# Antibody replacements against a Caballeronia host attachment protein

The target was a host attachment protein from an unclassified Caballeronia, possibly a single domain of it.

Target sequence: MTAITWVLAADGRRARIFETRGLALDLQQVEDIRNPALQAADSIDKGRDSFAKALASFLEESRLRHRFDRLRLAVEPEFLGALRERLSSETLKLVYEARSNEVSNVNVQDARR

Starting Fv, with heavy chain (HC) and light chain (LC) each numbered sequentially: VH: EVQLVESGGGLVQPGGSLRLSCAASGFDLDDYRMHWVRQAPGKGLEWVASIWAILDKTSYADSVKGRFTISADTSKNTAYLQMNSLRAEDTAVYYCARSDHLLLSYWGQGTLVTVSS VL: DIQMTQSPSSLSASVGDRVTITCRASQSIYNDLAWYQQKPGKAPKLLIYSASSLQSGVPSRFSGSRSGTDFTLTISSLQPEDFATYYCQQYYDTSWTFGQGTKVEIK

Folding the sequences together gives this model.
């Protein structure tokens, strides 16, 4: 059985999701989401909080649809707290620490490109 | 208290256009995926369209692709369904709904659209 | 699209009866199935999610089960307020689809 791994590279402005199977290092970008609230005159804190809520719900929906077996968070430290606070306990159980020969080359800077 | 109030239904001729509104209260529309579900008289439920405004994601049933457009104005906390090129088979009660993680937990009262000559 | 085939289309039952409604998916949808109740002139109400989980506030006489692509809603002892139309819905695919409905009527 080949596990599907998602890597979330995100900050308060943008989230990108990369997918791979098993031990492959060939990451495929499956999502590229920009926070539209940062283009408005609204509060930056509200816009980041709403983005964290939406991302947590997107991950929960994706988990419920069986789109990934493991999740790595490559998330800017200041945004990570907001995101983790909103992740379900079931999604948090799938959060995976990096291991040798897995998705080790993706980091938070990939969200900024 | 979560409330969804649809408006904009009415009588329209085939080929005409109509815009439905769904005014949301008790929650921030930015935080949730919103949906339109319709029900023809005496018939079952049919999902029409969904929008997740903050993620800029929309989806449509095949029966309405190219004719209907779902949108949201987050400053007014309101979702919309623009219906163009209307057909007799589009006659239905149109419900606005909010999902909680894929589950349609909150529904409006519905607004009737009648497409007839 | 994933087709959801409900049966029966209607049934008549008495208060206290055990009622079973089935729904078949045209492909595997795992447990990504919900059941809704709708009374005349009202919006649908969510009863069951994930095939077998009861929504908050739903009486325990309602239950759901799955065998492969066959899903079942059971009302163990029918009550007067349970006379309604019931719909299954798959949420596995991004194109959500409902069954055609099952009307439960008083005998």
């Amino acid at each position: 059985m080949t596990a599907i791994t998602w890597v979330l590279a995100a900050d308060g402005r943008r989230a990108r999701i990369f997918e791979t199977r098993g031990l492959a290092l060939d990451l495929q970008q499956v999502e590229d989401i920009r926070n539209p609230a940062l283009q408005a005159a609204d509060s930056i804190d509200k816009g980041r909080d709403s983005f964290a809520k939406a991302l947590a719900s997107f991950l929960e929906e994706s988990r419920l649809r069986h789109r990934f077996d493991r999740l790595r968070l490559a998330v800017e430290p200041e945004f990570l707290g907001a995101l983790r606070e909103r992740l379900s306990s079931e999604t948090l159980k799938l959060v995976y620490e990096a291991r040798s020969n897995e998705v080790s080359n993706v980091n938070v800077q990939d969200a900024r490109r | 208290e979560v409330q969804l109030v649809e408006s904009g239904g009415g009588l329209v001729q085939p080929g005409g256009s109509l815009r439905l509104s769904c005014a949301a209260s008790g929650f921030d529309l930015d935080d949730y995926r919103m949906h339109w579900v319709r029900q023809a008289p005496g018939k079952g439920l049919e999902w029409v369209a969904s929008i997740w405004a903050i993620l800029d994601k929309t989806s449509y049933a095949d029966s309405v692709k190219g004719r209907f457009t779902i949108s949201a104005d987050t400053s007014k906390n309101t979702a919309y369904l623009q219906m163009n090129s209307l057909r007799a088979e589009d006659t239905a009660v149109y419900y606005c709904a909010r999902s909680d993680h894929l589950l349609l937990s909150y529904w409006g009262q519905g607004t009737l659209v009648t497409v007839s000559s | 699209d994933i087709q959801m085939t409900q049966s029966p289309s209607s049934l008549s039952a008495s208060v206290g009866d055990r009622v079973t409604i089935t729904c078949r998916a045209s492909q595997s949808i795992y447990n990504d199935l919900a059941w809704y109740q709708q009374k005349p002139g009202k919006a649908p109400k969510l009863l069951i999610y994930s095939a077998s989980s009861l929504q908050s506030g739903v009486p325990s006489r309602f239950s759901g089960s799955r065998s492969g692509t066959d899903f079942t809603l059971t009302i163990s002892s029918l009550q007067p307020e349970d006379f309604a139309t019931y719909y299954c819905q798959q949420y596995y695919d991004t194109s959500w689809t409902f069954g055609q409905g099952t009307k439960v009527e008083i005998k």

All structures and binding outcomes here were computed, and none was checked by experiment.

## The light-chain edge and CDR-H3

The first candidate carried LC D32F+D93S+S95T+W96Y. In CDR-L1, Asp32 had grazed target Leu64 and His66; in CDR-L3, Asp93 and Trp96 had brushed target Arg65, while Ser95 had no lasting contact. Computed binding went down. LC Phe32 settled against Leu64 and His66, but HC His101 lost target Ser57 and Glu60, which may have outweighed that gain.

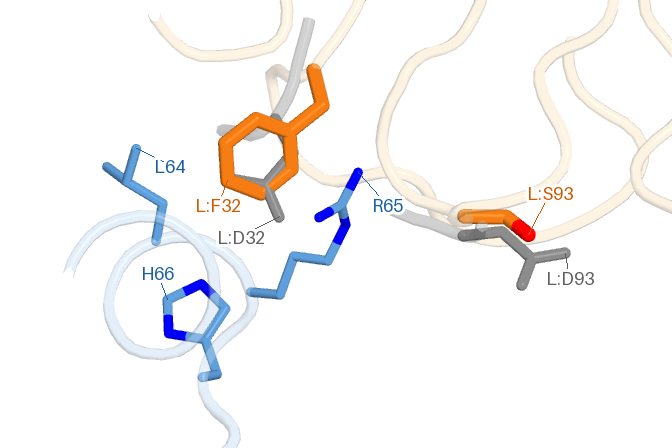
LC D32F+D93S near target Leu64, Arg65 and His66, with old side chains gray, new ones orange and target residues blue. In every panel, a dashed line is a polar contact in that particular model; the discussion ignores those that don't recur across predictions.

HC L102F came next, with LC D32W. HC Leu102, in CDR-H3, had rested against Glu61, Leu64 and Arg65 on the target's helix, and LC Asp32 lay at the edge of that patch. This was a far poorer predicted binder, with no reliable placement on the target. Two enlarged side chains may have crowded the same site.

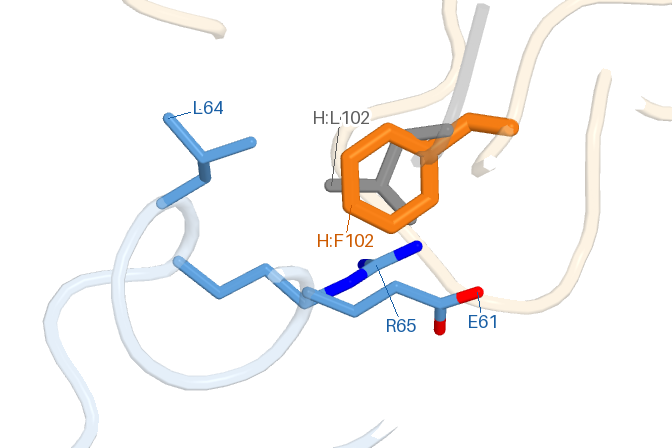
HC L102F beside target Glu61, Leu64 and Arg65.

## The heavy-chain loops along the helix

HC R33Y+W52Q+I54M was combined with LC Y92W. Arg33, in CDR-H1, had formed a salt bridge with target Glu61. In CDR-H2, Trp52 had covered target Ala54, Ser57, Phe58 and Glu61, and Ile54 had met Pro36 and Ser50. LC Tyr92, in CDR-L3, had only skimmed target Arg65. Computed binding fell sharply, and no dependable complex emerged. Losing a charge pair and a broad aromatic surface together was a plausible cause.

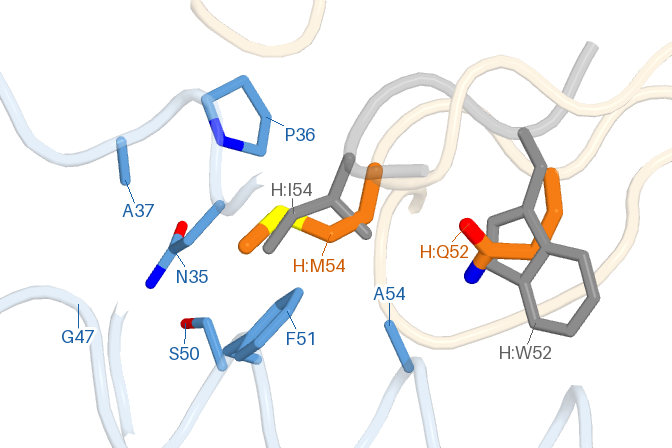
HC I54M+W52Q near target Pro36, Ser50, Phe51 and Ala54.

Another candidate paired HC H101L with LC D32E. His101 had lain against target Ser57 and Glu60, while Asp32 had made its faint contacts with target Leu64 and His66. Computed binding held about level, so the working design stayed. HC Leu101 kept both contacts, suggesting that they did not require histidine's polar ring, and the longer LC Glu32 leaned on Leu64.

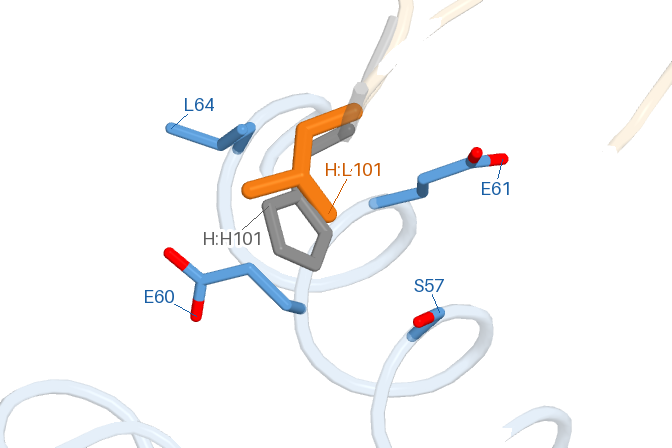
HC H101L with target Ser57, Glu60, Glu61 and Leu64.

HC W52Y with LC Y30G altered the tryptophan spanning the target helix and the CDR-L1 tyrosine resting on target His66. The result was a comparable predicted binder and was not kept. HC Tyr52 touched and hydrogen-bonded to target Ser57, while LC Gly30 had no lasting contact. Either both large rings were dispensable, or a gain offset a loss.

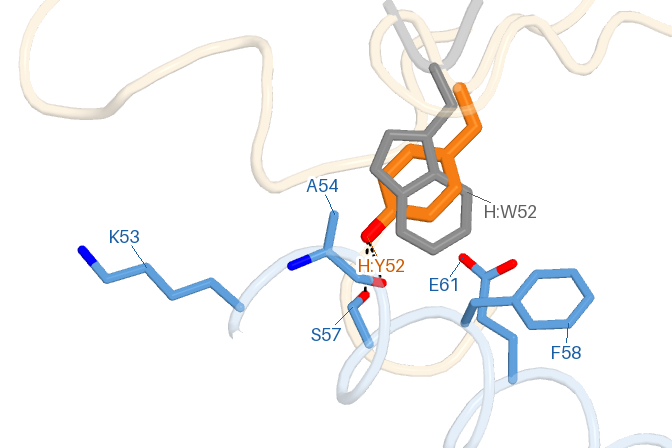
HC W52Y near target Ala54, Ser57, Phe58 and Glu61.

HC L55W+L102F was tried with LC Y92W+T94Y. Leu55, in CDR-H2, had nestled among target Ile33, Ala54 and Phe58, and Leu102 against Glu61, Leu64 and Arg65. Both CDR-L3 residues had lightly touched Arg65. Computed binding dropped steeply, leaving the pose uncertain. Every replacement added bulk, probably more than the sites filled by leucine could accommodate.

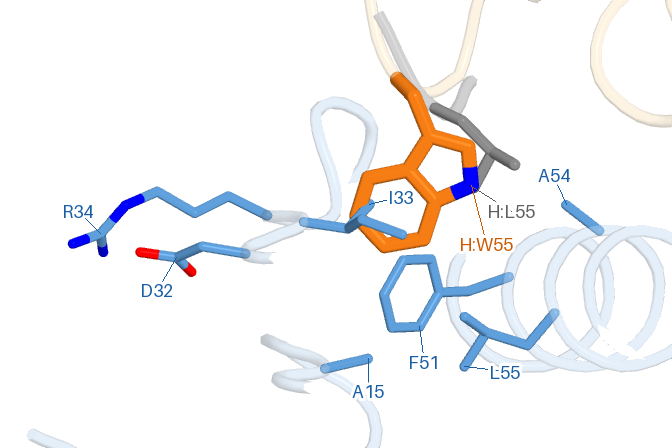
HC L55W, overlaid on the working design's pose, near target Ile33, Phe51 and Ala54.

HC W52F was then paired with LC D93Y, replacing the tryptophan over target Ala54, Ser57, Phe58 and Glu61 and the aspartate that brushed target Arg65. Computed binding went up substantially, and this became the working design. HC Phe52 retained only Ala54 and Ser57. However, the backbones of LC Tyr92 and Tyr93 now hydrogen-bonded to Arg65, and LC Tyr92 and Trp96 pressed against it. A tighter fit around that arginine was the likely benefit, though the two replacements were not separated.

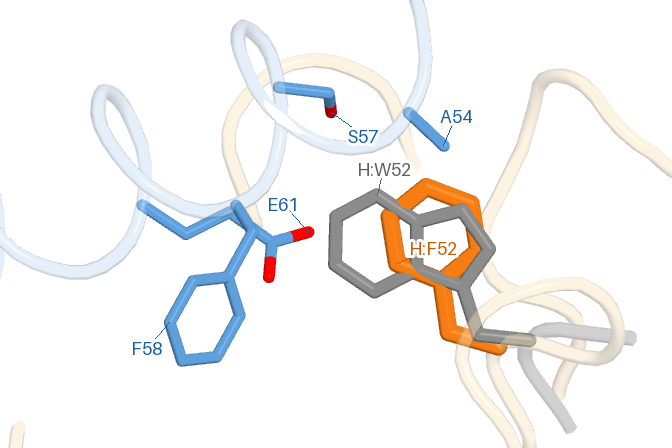
HC W52F with target Ala54, Ser57, Phe58 and Glu61.

## CDR-L3 and the charged contacts

The next candidate combined HC D31H+R33K with LC Y91R+Y92F. The CDR-H1 residues had formed salt bridges, Asp31 with target Lys53 and Arg33 with target Glu61. Both LC tyrosines had hydrogen-bonded through their backbones to target Arg65, and Tyr92 had also engaged His66 and Arg67. It was a much poorer predicted binder, without a trustworthy pose. Removing the acid opposite Lys53 and placing a positive charge near Arg65 could both have hurt.

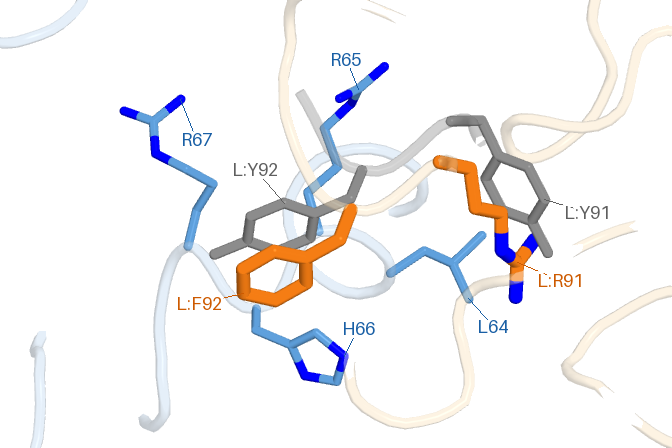
LC Y92F+Y91R near target Leu64, Arg65, His66 and Arg67.

HC H101L joined LC Y91N+Y92F+Y93L. His101 now rested on target Leu64, and the three tyrosines held target Arg65 through their backbones. Computed binding went down a long way. LC Asn91 and Leu93 still bonded to Arg65, but LC Phe92 kept only target His66, and HC Leu101 merely grazed the helix. Since the bonds lost at LC 92 came from its backbone, a shifted loop was a likelier explanation than the missing hydroxyl alone.

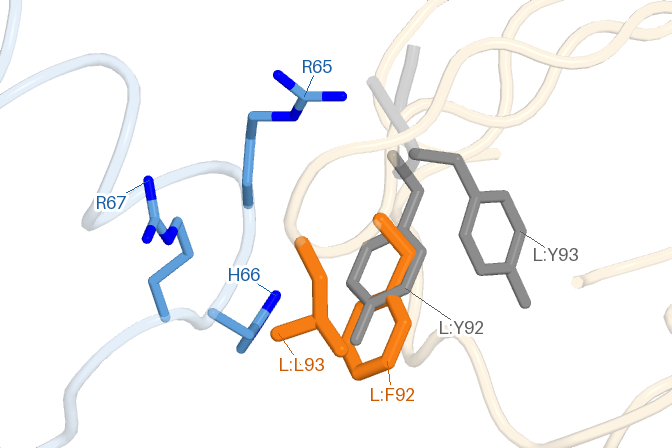
LC Y92F+Y93L beside target Arg65, His66 and Arg67.

HC K57A+L102Y was tested with LC Y93F+T94D. Lys57, in CDR-H2, had paired with Glu31 on the target's strand and touched Phe58. HC Leu102 had occupied the patch by target Arg65, a residue that LC Tyr93 bonded to and LC Thr94 skimmed. A far poorer predicted binder resulted, with no credible placement. The deleted salt bridge and another aromatic ring at HC 102 were both suspects.

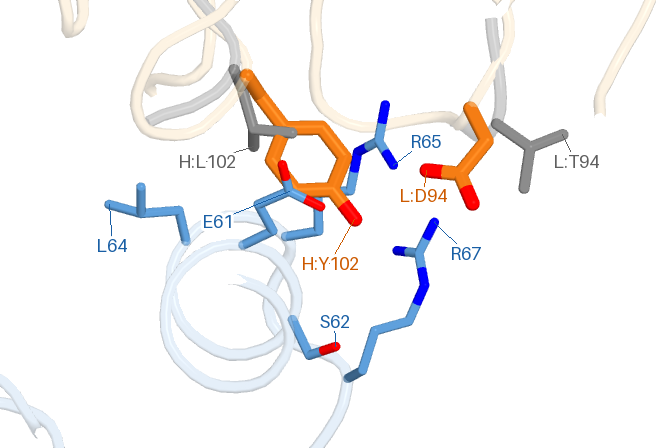
HC L102Y and LC T94D, overlaid on the working design's pose, near target Glu61, Leu64, Arg65 and Arg67.

HC F52W+I54Y came with LC Y91D+W96Y. Phe52 had touched target Ala54 and Ser57, and Ile54 had touched Pro36 and Ser50. LC Tyr91 had bonded to target Arg65, with LC Trp96 lying against it. Computed binding declined markedly. HC Trp52 reached Phe58 and HC Tyr54 hydrogen-bonded to Asn35 on the target, but LC positions 91, 92 and 96 all loosened around Arg65. That loss probably mattered more, and an added negative charge nearby did not make up for it.

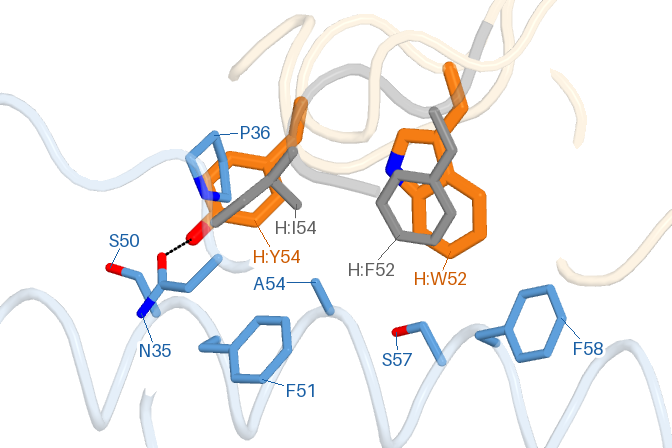
HC I54Y+F52W near target Asn35, Pro36, Ser50, Ala54, Ser57 and Phe58.

HC L55E with LC Y92F changed the leucine among target Ile33, Ala54 and Phe58 and the tyrosine spanning target Arg65 to Arg67. Computed binding went down heavily, and the complex could not be placed with confidence. A carboxylate would be costly to bury on that nonpolar patch, although Y92F had also appeared in two earlier poor candidates.

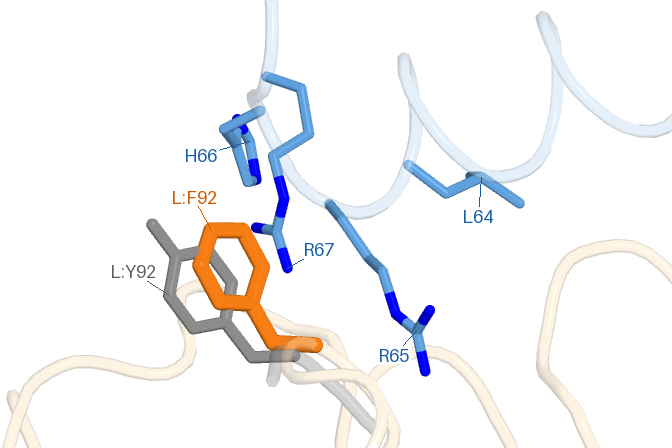
LC Y92F, overlaid on the working design's pose, near target Leu64, Arg65, His66 and Arg67.

HC D31L+R33V put aliphatic side chains in place of the partners of target Lys53 and Glu61. This made a far poorer predicted binder with no settled pose. Neither leucine nor valine can compensate a charge, so at least one of those salt bridges appeared important.

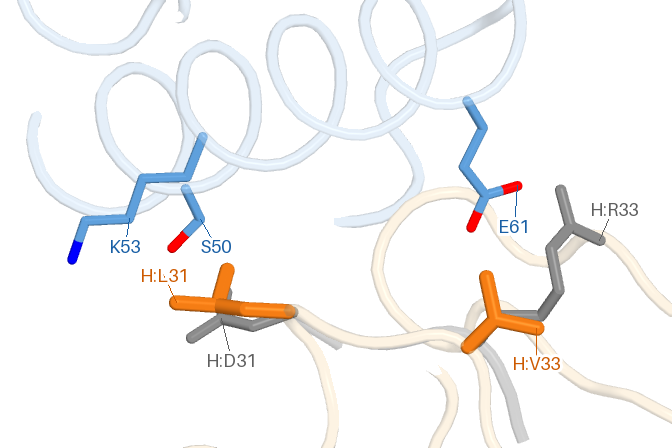
HC D31L+R33V with target Ser50, Lys53 and Glu61.

## Around the end of the target helix

LC D32L+W96Y replaced the aspartate that grazed target Leu64, Arg65 and His66 and the tryptophan lying against Arg65. It was a better predicted binder and became the working design. LC Leu32 sat against Arg65, while LC Tyr96 only brushed it. HC Leu55 gained target Phe51, and HC Ile54 lost Pro36. Leucine may have suited the aliphatic stem of Arg65, though neither replacement was tested alone.

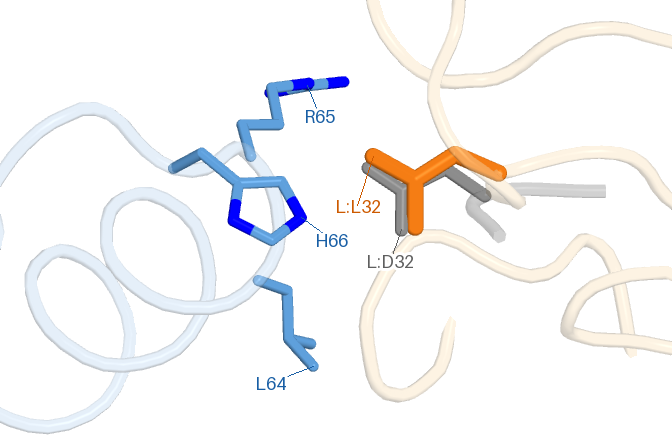
LC D32L beside target Leu64, Arg65 and His66.

HC T58I+L102I altered a CDR-H2 threonine with no lasting target contact and the leucine against target Glu61, Leu64 and Arg65. Computed binding was essentially unchanged, and the working design stood. HC Ile58 stayed clear of the target, and HC Ile102 preserved leucine's contacts, as suited a side chain of equal size. LC Tyr96 gained a hydrogen bond to Arg65 as LC Tyr93 lost one.

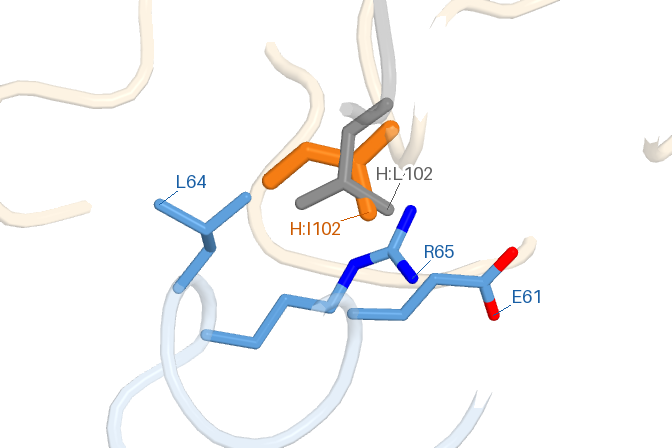
HC L102I with target Glu61, Leu64 and Arg65.

HC A53P+L102I paired that same leucine replacement with one at Ala53, a CDR-H2 residue without steady target contact. This candidate was neither a better nor a poorer predicted binder and was set aside. HC Pro53 made no lasting contact either. HC Arg33 drew closer to target Glu61, while HC Leu55 and Lys57 left target Phe58, changes that may have cancelled out.

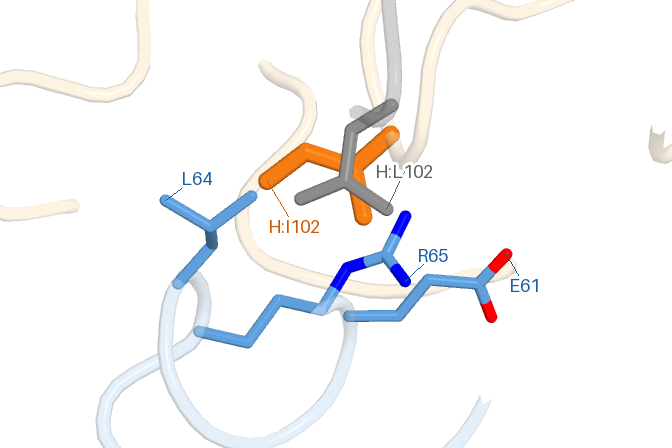
HC L102I, from the candidate with HC A53P, beside target Glu61, Leu64 and Arg65.

HC A53P+L102I+S105D was combined with LC T94I. Ala53 and the CDR-H3 residue Ser105 had no steady contacts, Leu102 lay on its usual helix patch, and LC Thr94 skimmed target Arg65. Computed binding went up, and all four replacements were kept. HC Arg33 added hydrogen bonds to the side chain and backbone of target Ser57, although LC Leu32 and Tyr93 slackened their hold on Arg65. The previous candidate implicated S105D, T94I or their combination with the rest. HC Asp105 stayed off the target and LC Ile94 only grazed Glu61 and Arg65, so the effect was probably indirect.

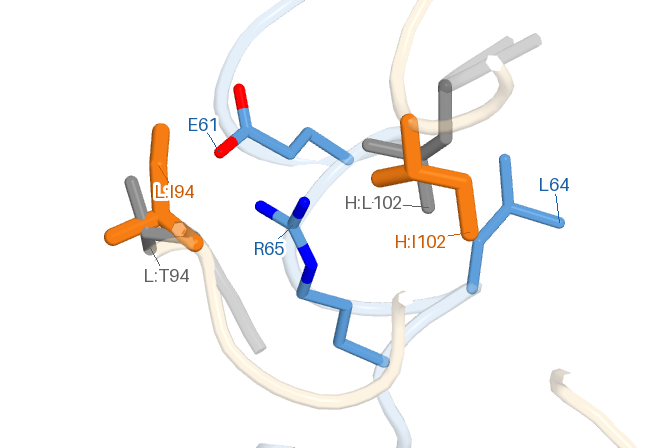
HC L102I and LC T94I near target Glu61, Leu64 and Arg65.

## The whole interface

The best design carried HC W52F+A53P+L102I+S105D and LC D32L+D93Y+T94I+W96Y. It was a far better predicted binder than the start, with a confidently modelled interface.

Final sequence: VH: EVQLVESGGGLVQPGGSLRLSCAASGFDLDDYRMHWVRQAPGKGLEWVASIFPILDKTSYADSVKGRFTISADTSKNTAYLQMNSLRAEDTAVYYCARSDHILLDYWGQGTLVTVSS VL: DIQMTQSPSSLSASVGDRVTITCRASQSIYNLLAWYQQKPGKAPKLLIYSASSLQSGVPSRFSGSRSGTDFTLTISSLQPEDFATYYCQQYYYISYTFGQGTKVEIK

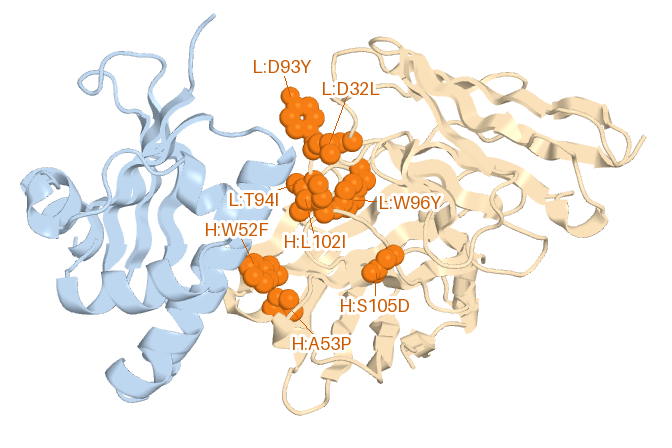
The final complex, with the target pale blue, the binder pale orange and side chains that differ from the start as orange spheres.

The predictions favored complementary charges along the target's helix and strand: HC Asp31 opposite Lys53, HC Arg33 opposite Glu61 and HC Lys57 opposite Glu31. They also favored moderately sized nonpolar side chains, with HC Phe52 over target Ala54 and Ser57, HC Ile54 beside Ala54, and HC Leu55 among Ile33, Phe51 and Ala54. Leucine or isoleucine suited HC 102, against target Glu61, Leu64 and Arg65, while HC 101 appeared to accept histidine or leucine.

At the helix's end, the preferred arrangement surrounded target Arg65 and Arg67 with CDR-L3 tyrosines. LC Tyr91 and Tyr92 supplied backbone hydrogen bonds, LC Tyr93 lay against Arg67, and LC Tyr96 bonded to Arg65.

The predictions argued against breaking the salt bridges, putting aromatic rings at HC 102, adding bulk or charge at HC 55, and replacing LC Tyr91 or Tyr92. Each warning came from candidates with several replacements, so the cost of any single one remained uncertain.